Scientist: The target is a Vibrio glycosidase, or possibly one domain of it: MINNKKALILALCSTALWGCQSTGKDVVLEPAAVPADLEAFMMACDNPDHNYREGVSKKFIYVSGAFTDSYWALHDDRLMQYKGNNVYQLVHEEHEGIFDIQFAKAGWTDVYIFENSRYWTPEVPSYMKRGGFAKPSTVEFKEPGKYVWSLKLDENGKEQYGMIAKCS

The starting binder is an antibody Fv: VH: EVQLQQSGADLVKPGASVKLSCTASGFDFTWLHMHWVKQRPEQGLEWIGRIYPEIGETKYDPKFQGKATITTDTSSNTAYLQLSSLTSEDTAVYYCASNPYWLPGAMHYWGQGTSVTVSS VL: DIQMTQSPASLSASVGETVTITCRASGNIYSALAWYQQKQGKSPQLLVYSADKLYDGVPSRFSGSGSGTQYSLKINSLQPEDFGSYYCQHNYNSPSTFGGGTKLEIK

In silico complex, binder last:
């Protein structure tokens, strides 16, 4: 198990060491306890598509955020595909930078954000929570490239796990 | 809960300008899109435009380009609608409405409306 | 620009009846469709957002449905307080536009 939470704290503090003594940045939390097979599935960028009707979501799910290409819109390029096992994934090219984000069903009927911190780094699995009027999650991409976004719902359609991982 | 409080009614002369206000509370003002909506007597609702206060970005319906100017003062959590070169067509009730910028699917909160009457 | 076509423009119904109001968008709005009620002399009030989700405090006799370009508001078992005007609106992109409205008269 990689402890990226310690590295994240040190990286955030090293550039603003005196600022780390002030309030305003979250302490790195432990990764969600995701079963190993499910975590490997959620990190894979080549899982085959399944029919959306096989999944628990009755509406299409998108990655929505402050992206320069789509700015919070429910854009077809950011439509997540159903991959089986109640896992939804999007493989997409991302720019380097910091973005506010959420997973959103069509019409923003339900939105999902990372549970443990507003500020989240890819490669770390998270428990998910229902968003809405709570401010969206923030993700930093330290490198441009192709990433997989993953959302796992339970059998009742309730949010469980989320993850962002870099593809090769 | 977000509350939007609008300025009071105005009676103005043709050719003048008017500036309406809408003060938000109960939510971070810089997290909102602030919209303005026009309703002429016995008519439907018309979207005028909106502003994102964090950066001052505005969008307008083309019909209101040159007529309407939307601004904000983030220190007072207030959005403004300025209407220029008033005519009888500008006699209406003007509403402000808002939603969090990440939830653009509906306008969740509405002000009480401000009546503007343009009379000679 | 996406235009909203709302029908009917006016509607009369008795207390206890069920009515349906429809809106058609000229392009896909991805269920970013809201329904508002406006009573005489009052501001619009949100009834339904995201096409089918009831806003807090709205009675369950109201329901929304639809996707893509076709949407409906259904009012079951009309009550006297339901009279007034109803508007659909998309807020998917700019400009946001409203339907022409439906005036609901009880009787």
């Amino acid at each position: 198990m990689i402890n990226n939470k310690k590295a994240l704290i040190l990286a955030l503090c090293s550039t603003a060491l005196w600022g780390c003594q002030s309030t305003g940045k979250d302490v790195v939390l432990e990764p969600a306890a995701v079963p190993a097979d499910l975590e490997a599935f959620m990190m894979a960028c080549d899982n085959p598509d399944h029919n959306y009707r096989e999944g628990v979501s009755k509406k299409f799910i998108y990655v929505s955020g402050a992206f320069t290409d789509s700015y919070w819109a429910l854009h077809d390029d950011r439509l997540m595909q159903y991959k089986g096992n109640n896992v939804y994934q999007l493989v997409h090219e991302e720019h380097e930078g910091i973005f506010d984000i959420q997973f959103a069903k069509a019409g923003w009927t339900d939105v999902y954000i990372f549970e443990n911190s507003r500020y989240w780094t890819p490669e770390v699995p998270s428990y998910m929570k229902r968003g809405g009027f709570a401010k969206p999650s923030t993700v930093e991409f330290k490198e441009p490239g192709k990433y997989v976004w993953s959302l796992k719902l339970d059998e009742n359609g309730k949010e469980q796990y989320g993850m962002i991982a870099k593809c090769s | 809960e977000v509350q939007l409080q609008q300025s009071g009614a105005d009676l103005v002369k043709p050719g003048a300008s008017v500036k309406l206000s809408c003060t938000a509370s109960g939510f971070d003002f810089t997290w909102l899109h602030m919209h303005w909506v026009k309703q002429r007597p016995e008519q439907g609702l018309e979207w005028i435009g909106r502003i994102y206060p964090e950066i001052g970005e505005t969008k307008y319906d083309p019909k209101f380009q040159g007529k309407a100017t939307i601004t904000t003062d983030t220190s007072s959590n207030t959005a403004y609608l300025q209407l220029s070169s008033l005519t009888s067509e500008d006699t209406a009730v003007y509403y402000c409405a808002s939603n969090p910028y990440w939830l653009p699917g509906a306008m969740h909160y509405w002000g009480q409306g401000t009546s503007v009457t343009v009379s000679s | 620009d996406i235009q909203m076509t709302q029908s009917p423009a006016s509607l009369s119904a008795s207390v206890g009846e069920t009515v349906t109001i429809t809106c058609r968008a000229s392009g896909n709005i991805y269920s970013a469709l809201a329904w508002y009620q406006q009573k005489q002399g009052k501001s619009p009030q949100l009834l339904v957002y995201s096409a089918d989700k009831l806003y807090d405090g709205v009675p369950s006799r109201f329901s929304g449905s639809g996707s893509g370009t076709q949407y409906s508001l259904k009012i079951n078992s009309l009550q006297p307080e339901d009279f007034g005007s109803y508007y659909c609106q998309h807020n998917y992109n700019s400009p946001s536009t409203f339907g022409g409205g439906t005036k609901l008269e009880i009787k």

Where do they meet?

Colleague: Mostly at target loops carrying K59, Y71, W72, A106 to W108 and G132 to P136, with nearby strand residues such as T109 and D110. All the structures and binding outcomes here are computed predictions, not measurements. HC and LC mark the binder's heavy and light chains, each numbered sequentially. CDR-H3 gathers around target F133 and reaches W72 and W108, while CDR-L1 and CDR-L2 meet target K59 and the stretch from A106 to D110.

Scientist: HC G105, in CDR-H3, only grazes target W108. What does HC G105P do?

Colleague: Predicted affinity decreases sharply, and the mutant has no reliable bound structure. Proline restricts the backbone and removes its amide hydrogen, so the loop may need a shape that glycine allows. The starting sequence remains the working design.

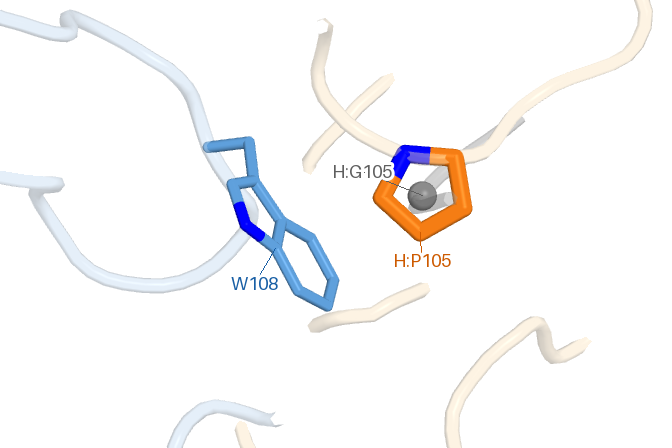
HC G105P overlaid on the earlier pose near target W108, with the old residue gray, the new one orange and the target blue. Here and below, any dashes link polar atoms that lie close in one sampled model; the text follows the consensus of the predictions, so the two can differ.

Scientist: LC D52, in CDR-L2, forms a salt bridge with target K59. How about LC D52E?

Colleague: Predicted binding is essentially unchanged. Glutamate makes the same bridge, suggesting that the flexible lysine accommodates either length of acid. The working design keeps aspartate.

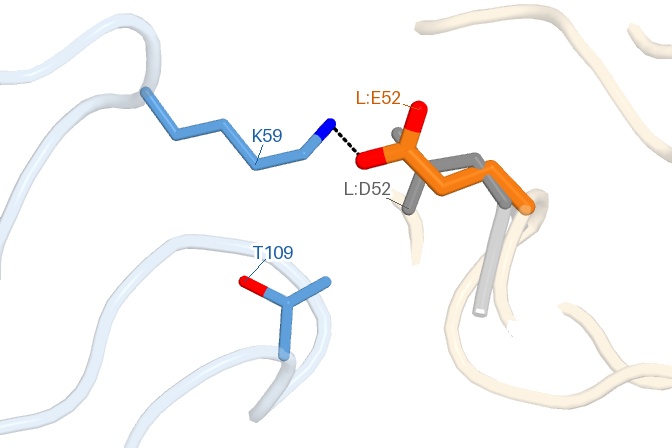
LC D52E with target K59 and T109.

Scientist: Take HC W102N with LC Y30H. The CDR-H3 tryptophan lies against target W72, Q102 and F133 to P136, and hydrogen-bonds to Q102 and the G132 backbone. The CDR-L1 tyrosine hydrogen-bonds to target D76 and, backbone to backbone, G107.

Colleague: This mutant is expected to be a much weaker binder and is dropped. It cannot be placed on the target with confidence. Asparagine could hardly replace the broad surface of tryptophan, which is the likelier cause, but the two edits are not separated.

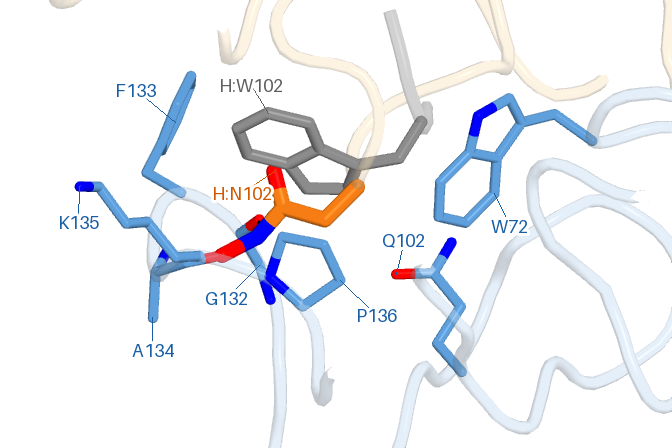
HC W102N with target W72, Q102 and G132 to P136.

Scientist: LC S31, in CDR-L1, rests against target A106. What happens with LC S31D?

Colleague: Predicted affinity increases, and the edit joins the working design. Aspartate keeps that contact and adds a salt bridge to target K59. Negative charge within reach of the lysine probably accounts for the gain.

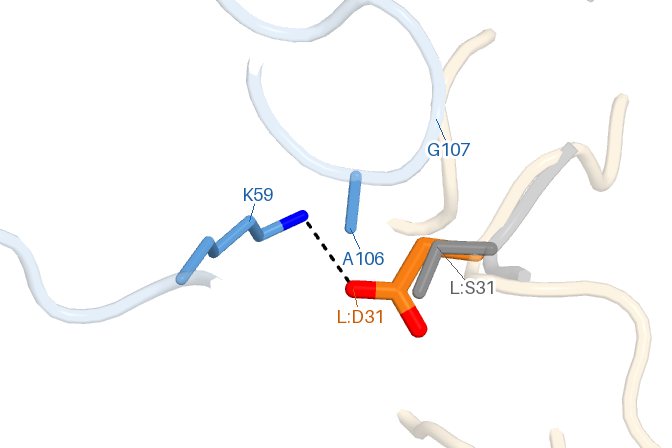
LC S31D with target K59, A106 and G107.

Scientist: Its neighbour LC A32 sits against target W108. And LC A32D?

Colleague: The modelled interface deteriorates severely, leaving no dependable binding arrangement, so alanine stays. A larger, charged group pressed against tryptophan would probably shed water without finding a compensating partner.

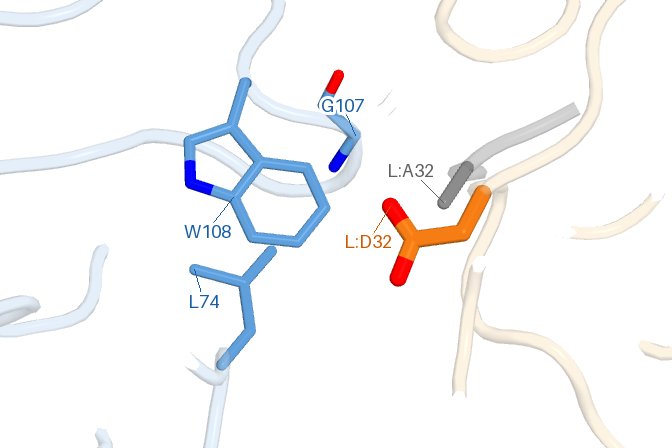
LC A32D overlaid on the earlier pose, with target L74, G107 and W108.

Scientist: Back in CDR-H3, HC Y101 leans on target W72. What comes of HC Y101A?

Colleague: Predicted binding is stronger, and the edit is carried forward. Alanine only brushes target W72, but HC I55 now meets target Y71. Meanwhile, packing is lost between HC W102 and target Q102, LC D31 and target A106, and LC S50 and target G107. Removing the ring may let CDR-H2 settle closer, although these mixed changes do not clearly explain the gain.

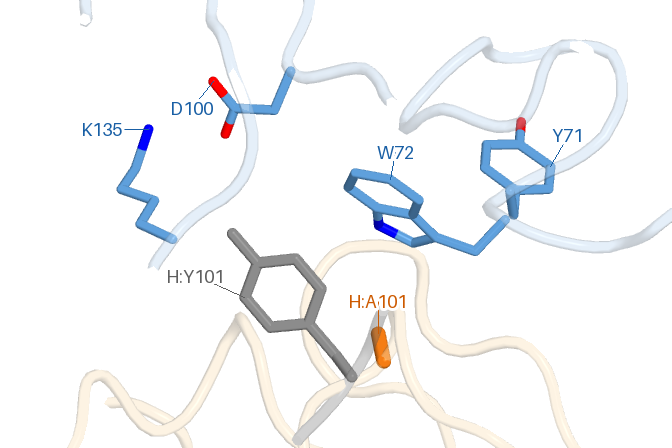
HC Y101A with target Y71, W72, D100 and K135.

Scientist: In this working design, LC Y30 has just its backbone hydrogen bond to target G107. What about LC Y30L?

Colleague: The modelled interface improves, so leucine is adopted. The backbone bond survives, as it requires no tyrosine ring, and HC L103 gains contact with target V111. A smaller side chain may let the Fv seat differently, but nothing at the edited position itself accounts for the result.

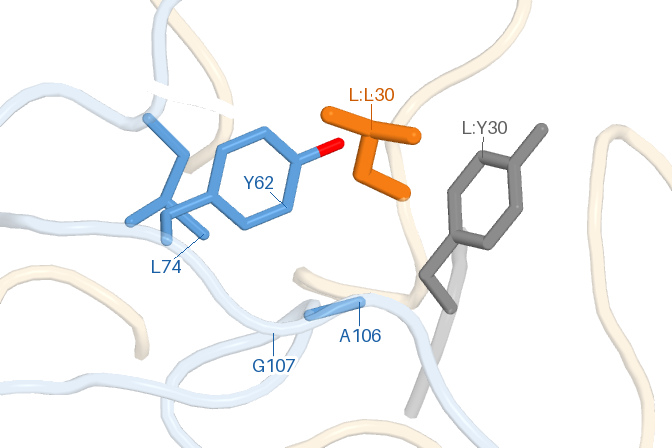
LC Y30L with target Y62, L74, A106 and G107.

Scientist: HC L103, in CDR-H3, now nestles against target V111, G132 and F133. How does HC L103F fare?

Colleague: Predicted affinity decreases, and leucine stays. Phenylalanine keeps those partners and adds target W108. LC Y49 and LC Y55 also reach target F133, and HC W102 bonds to the target A134 backbone. However, HC P100 and HC Y109 lose target F133, and LC L30 loses its backbone bond. The bulkier ring seems to shift the interface at a cost the new contacts do not repay.

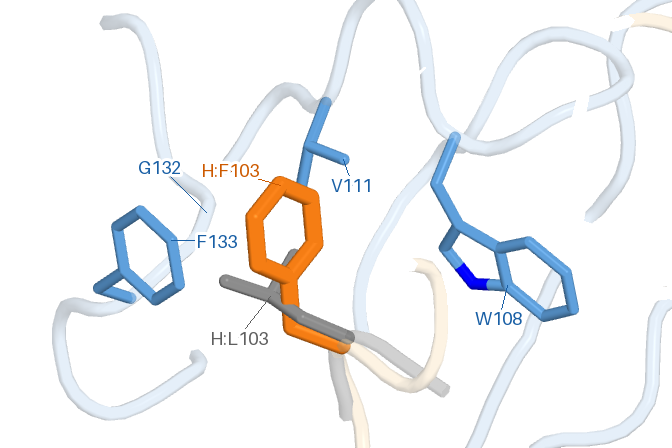
HC L103F with target W108, V111, G132 and F133.

Scientist: Suppose HC L103F comes with LC S94N, at a CDR-L3 position with no consistent target contact.

Colleague: Predicted binding is again weaker than for the working design, so neither is kept. The asparagine finds no lasting partner, and the same contacts appear as with phenylalanine alone. This time HC Y109 loses target F133, LC A32 loses target W108, and LC K53 loses its salt bridge to target D110. Both mutants suggest that leucine fits this spot with less disturbance.

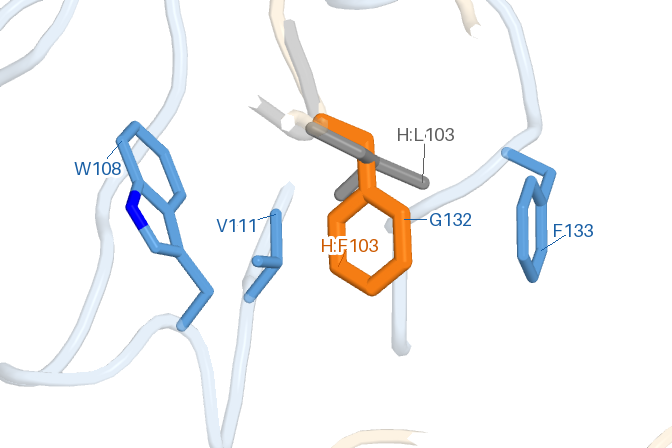
HC L103F in the double mutant, with target W108, V111, G132 and F133.

Scientist: LC N91, also in CDR-L3, just skims target W108. What does LC N91F give?

Colleague: It is expected to be a weaker binder and is set aside. Phenylalanine makes no persistent target contact, and LC A32 comes away from target W108. In this setting, the ring may disturb neighbouring packing.

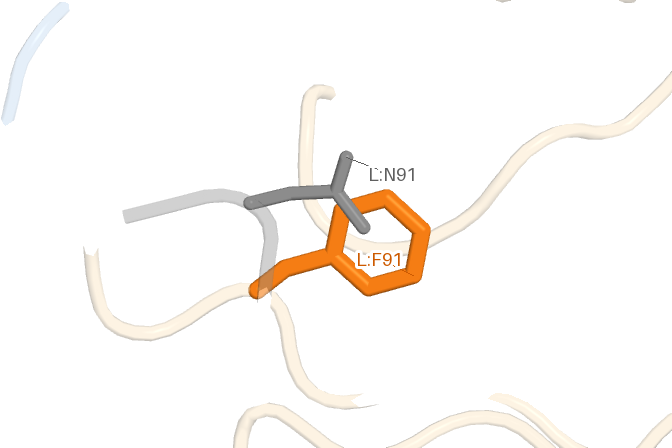
LC N91F, with no target residue near enough to be drawn.

Scientist: Consider HC H33S in CDR-H1 with LC Y55F in CDR-L2. Neither original residue touches the target consistently.

Colleague: Predicted affinity increases, and both enter the working design. LC F55 lies against target F133, while HC S33 has no regular partner. Target Y71 gains packing from HC A101 and HC E54, plus a hydrogen bond from the latter. Losing the hydroxyl may suit the nonpolar target F133, and serine may give the heavy-chain loops room, but neither edit can be credited alone.

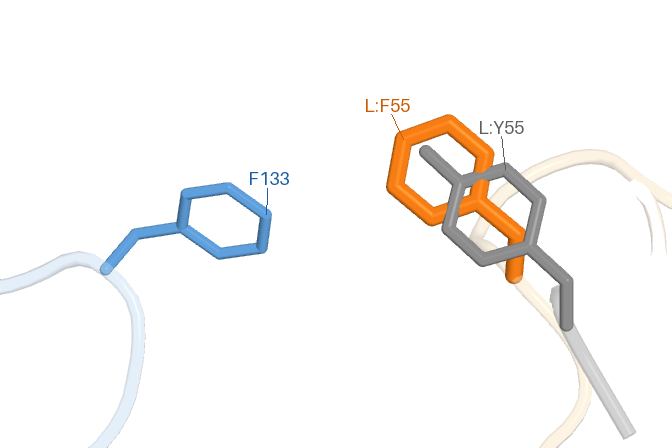
LC Y55F with target F133.

Scientist: HC W31, in CDR-H1, lies along target K135. What about HC W31D?

Colleague: Predicted affinity holds about level, so tryptophan remains. Aspartate forms a salt bridge with that lysine. Lysine offers both a hydrocarbon stem and a charged tip, and the two ways of engaging it appear comparable here.

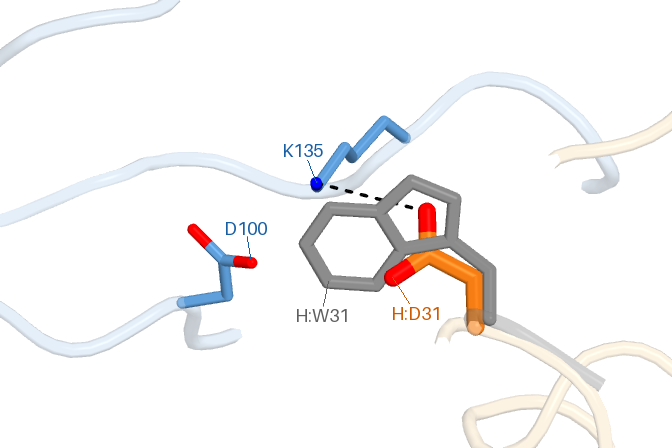
HC W31D with target D100 and K135.

Scientist: What if HC E57L accompanies LC N91F? The CDR-H2 glutamate has no stable target contact, and the asparagine still grazes target W108.

Colleague: There is little change in predicted binding, and neither edit is adopted. Leucine finds no steady partner, phenylalanine only brushes target W108, and HC A101 loses target Y71. The earlier penalty for LC N91F may depend on its surroundings or be offset by HC E57L; the contacts do not say which.

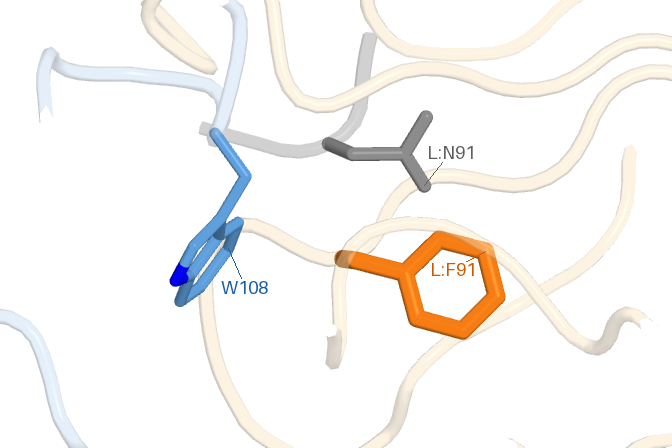
LC N91F with target W108.

Scientist: And HC Y52F with LC S50D? The CDR-H2 tyrosine rests on target Y71. The CDR-L2 serine touches target T109 and hydrogen-bonds to the backbone of G107 and W108.

Colleague: Predicted binding is far weaker, so the working design stands. HC F52 still meets target Y71. LC D50 presses against target W108 and T109, and bonds to the T109 backbone in place of the serine's partners. A carboxylate may fit poorly where a small hydroxyl approaches the backbone, though the heavy-chain edit could contribute.

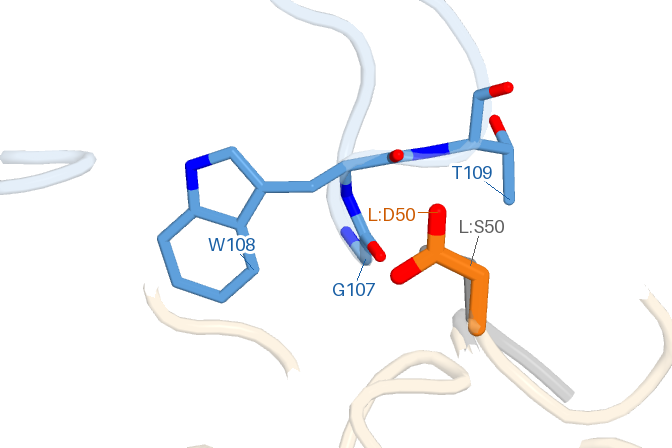
LC S50D with target G107, W108 and T109.

Scientist: Which design comes out best overall?

Colleague: The one carrying HC H33S and Y101A with LC Y30L, S31D and Y55F. Its interface is modelled with confidence, and its predicted binding is far stronger than at the start. Its sequence is: VH: EVQLQQSGADLVKPGASVKLSCTASGFDFTWLSMHWVKQRPEQGLEWIGRIYPEIGETKYDPKFQGKATITTDTSSNTAYLQLSSLTSEDTAVYYCASNPAWLPGAMHYWGQGTSVTVSS VL: DIQMTQSPASLSASVGETVTITCRASGNILDALAWYQQKQGKSPQLLVYSADKLFDGVPSRFSGSGSGTQYSLKINSLQPEDFGSYYCQHNYNSPSTFGGGTKLEIK

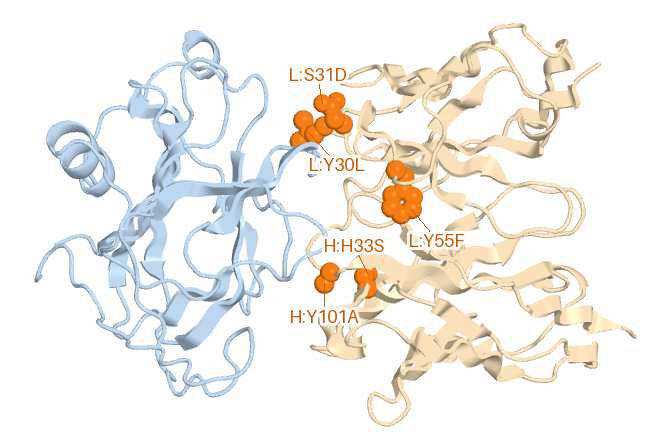
The final complex, with the target pale blue, the binder pale orange and side chains that differ from the start as orange spheres.

Scientist: So what does this target want from a binder?

Colleague: The predictions favor a hydrophobic CDR-H3 centre, with a broad aromatic at HC W102, leucine at HC L103 against target V111 and F133, and HC P104 on target W108. HC P100, H108 and Y109 surround target F133, joined by LC F55. A small residue at HC 101 is preferred, with CDR-H2 engaging target Y71.

On the light chain, they favor an acid at LC 31 for target K59, and leucine over tyrosine at LC 30. The best design also retains LC K53 opposite target D110 and the small hydroxyl of LC S50 against the target backbone. Either acid serves at LC 52, and tryptophan or aspartate at HC 31.

They disfavor proline at HC 105, an acid at LC 32 and phenylalanine at HC 103, while phenylalanine at LC 91 shows no benefit. Paired edits also caution against shrinking HC W102 or putting an acid at LC 50. Added charge seems to help when it finds an opposite charge without sacrificing existing packing.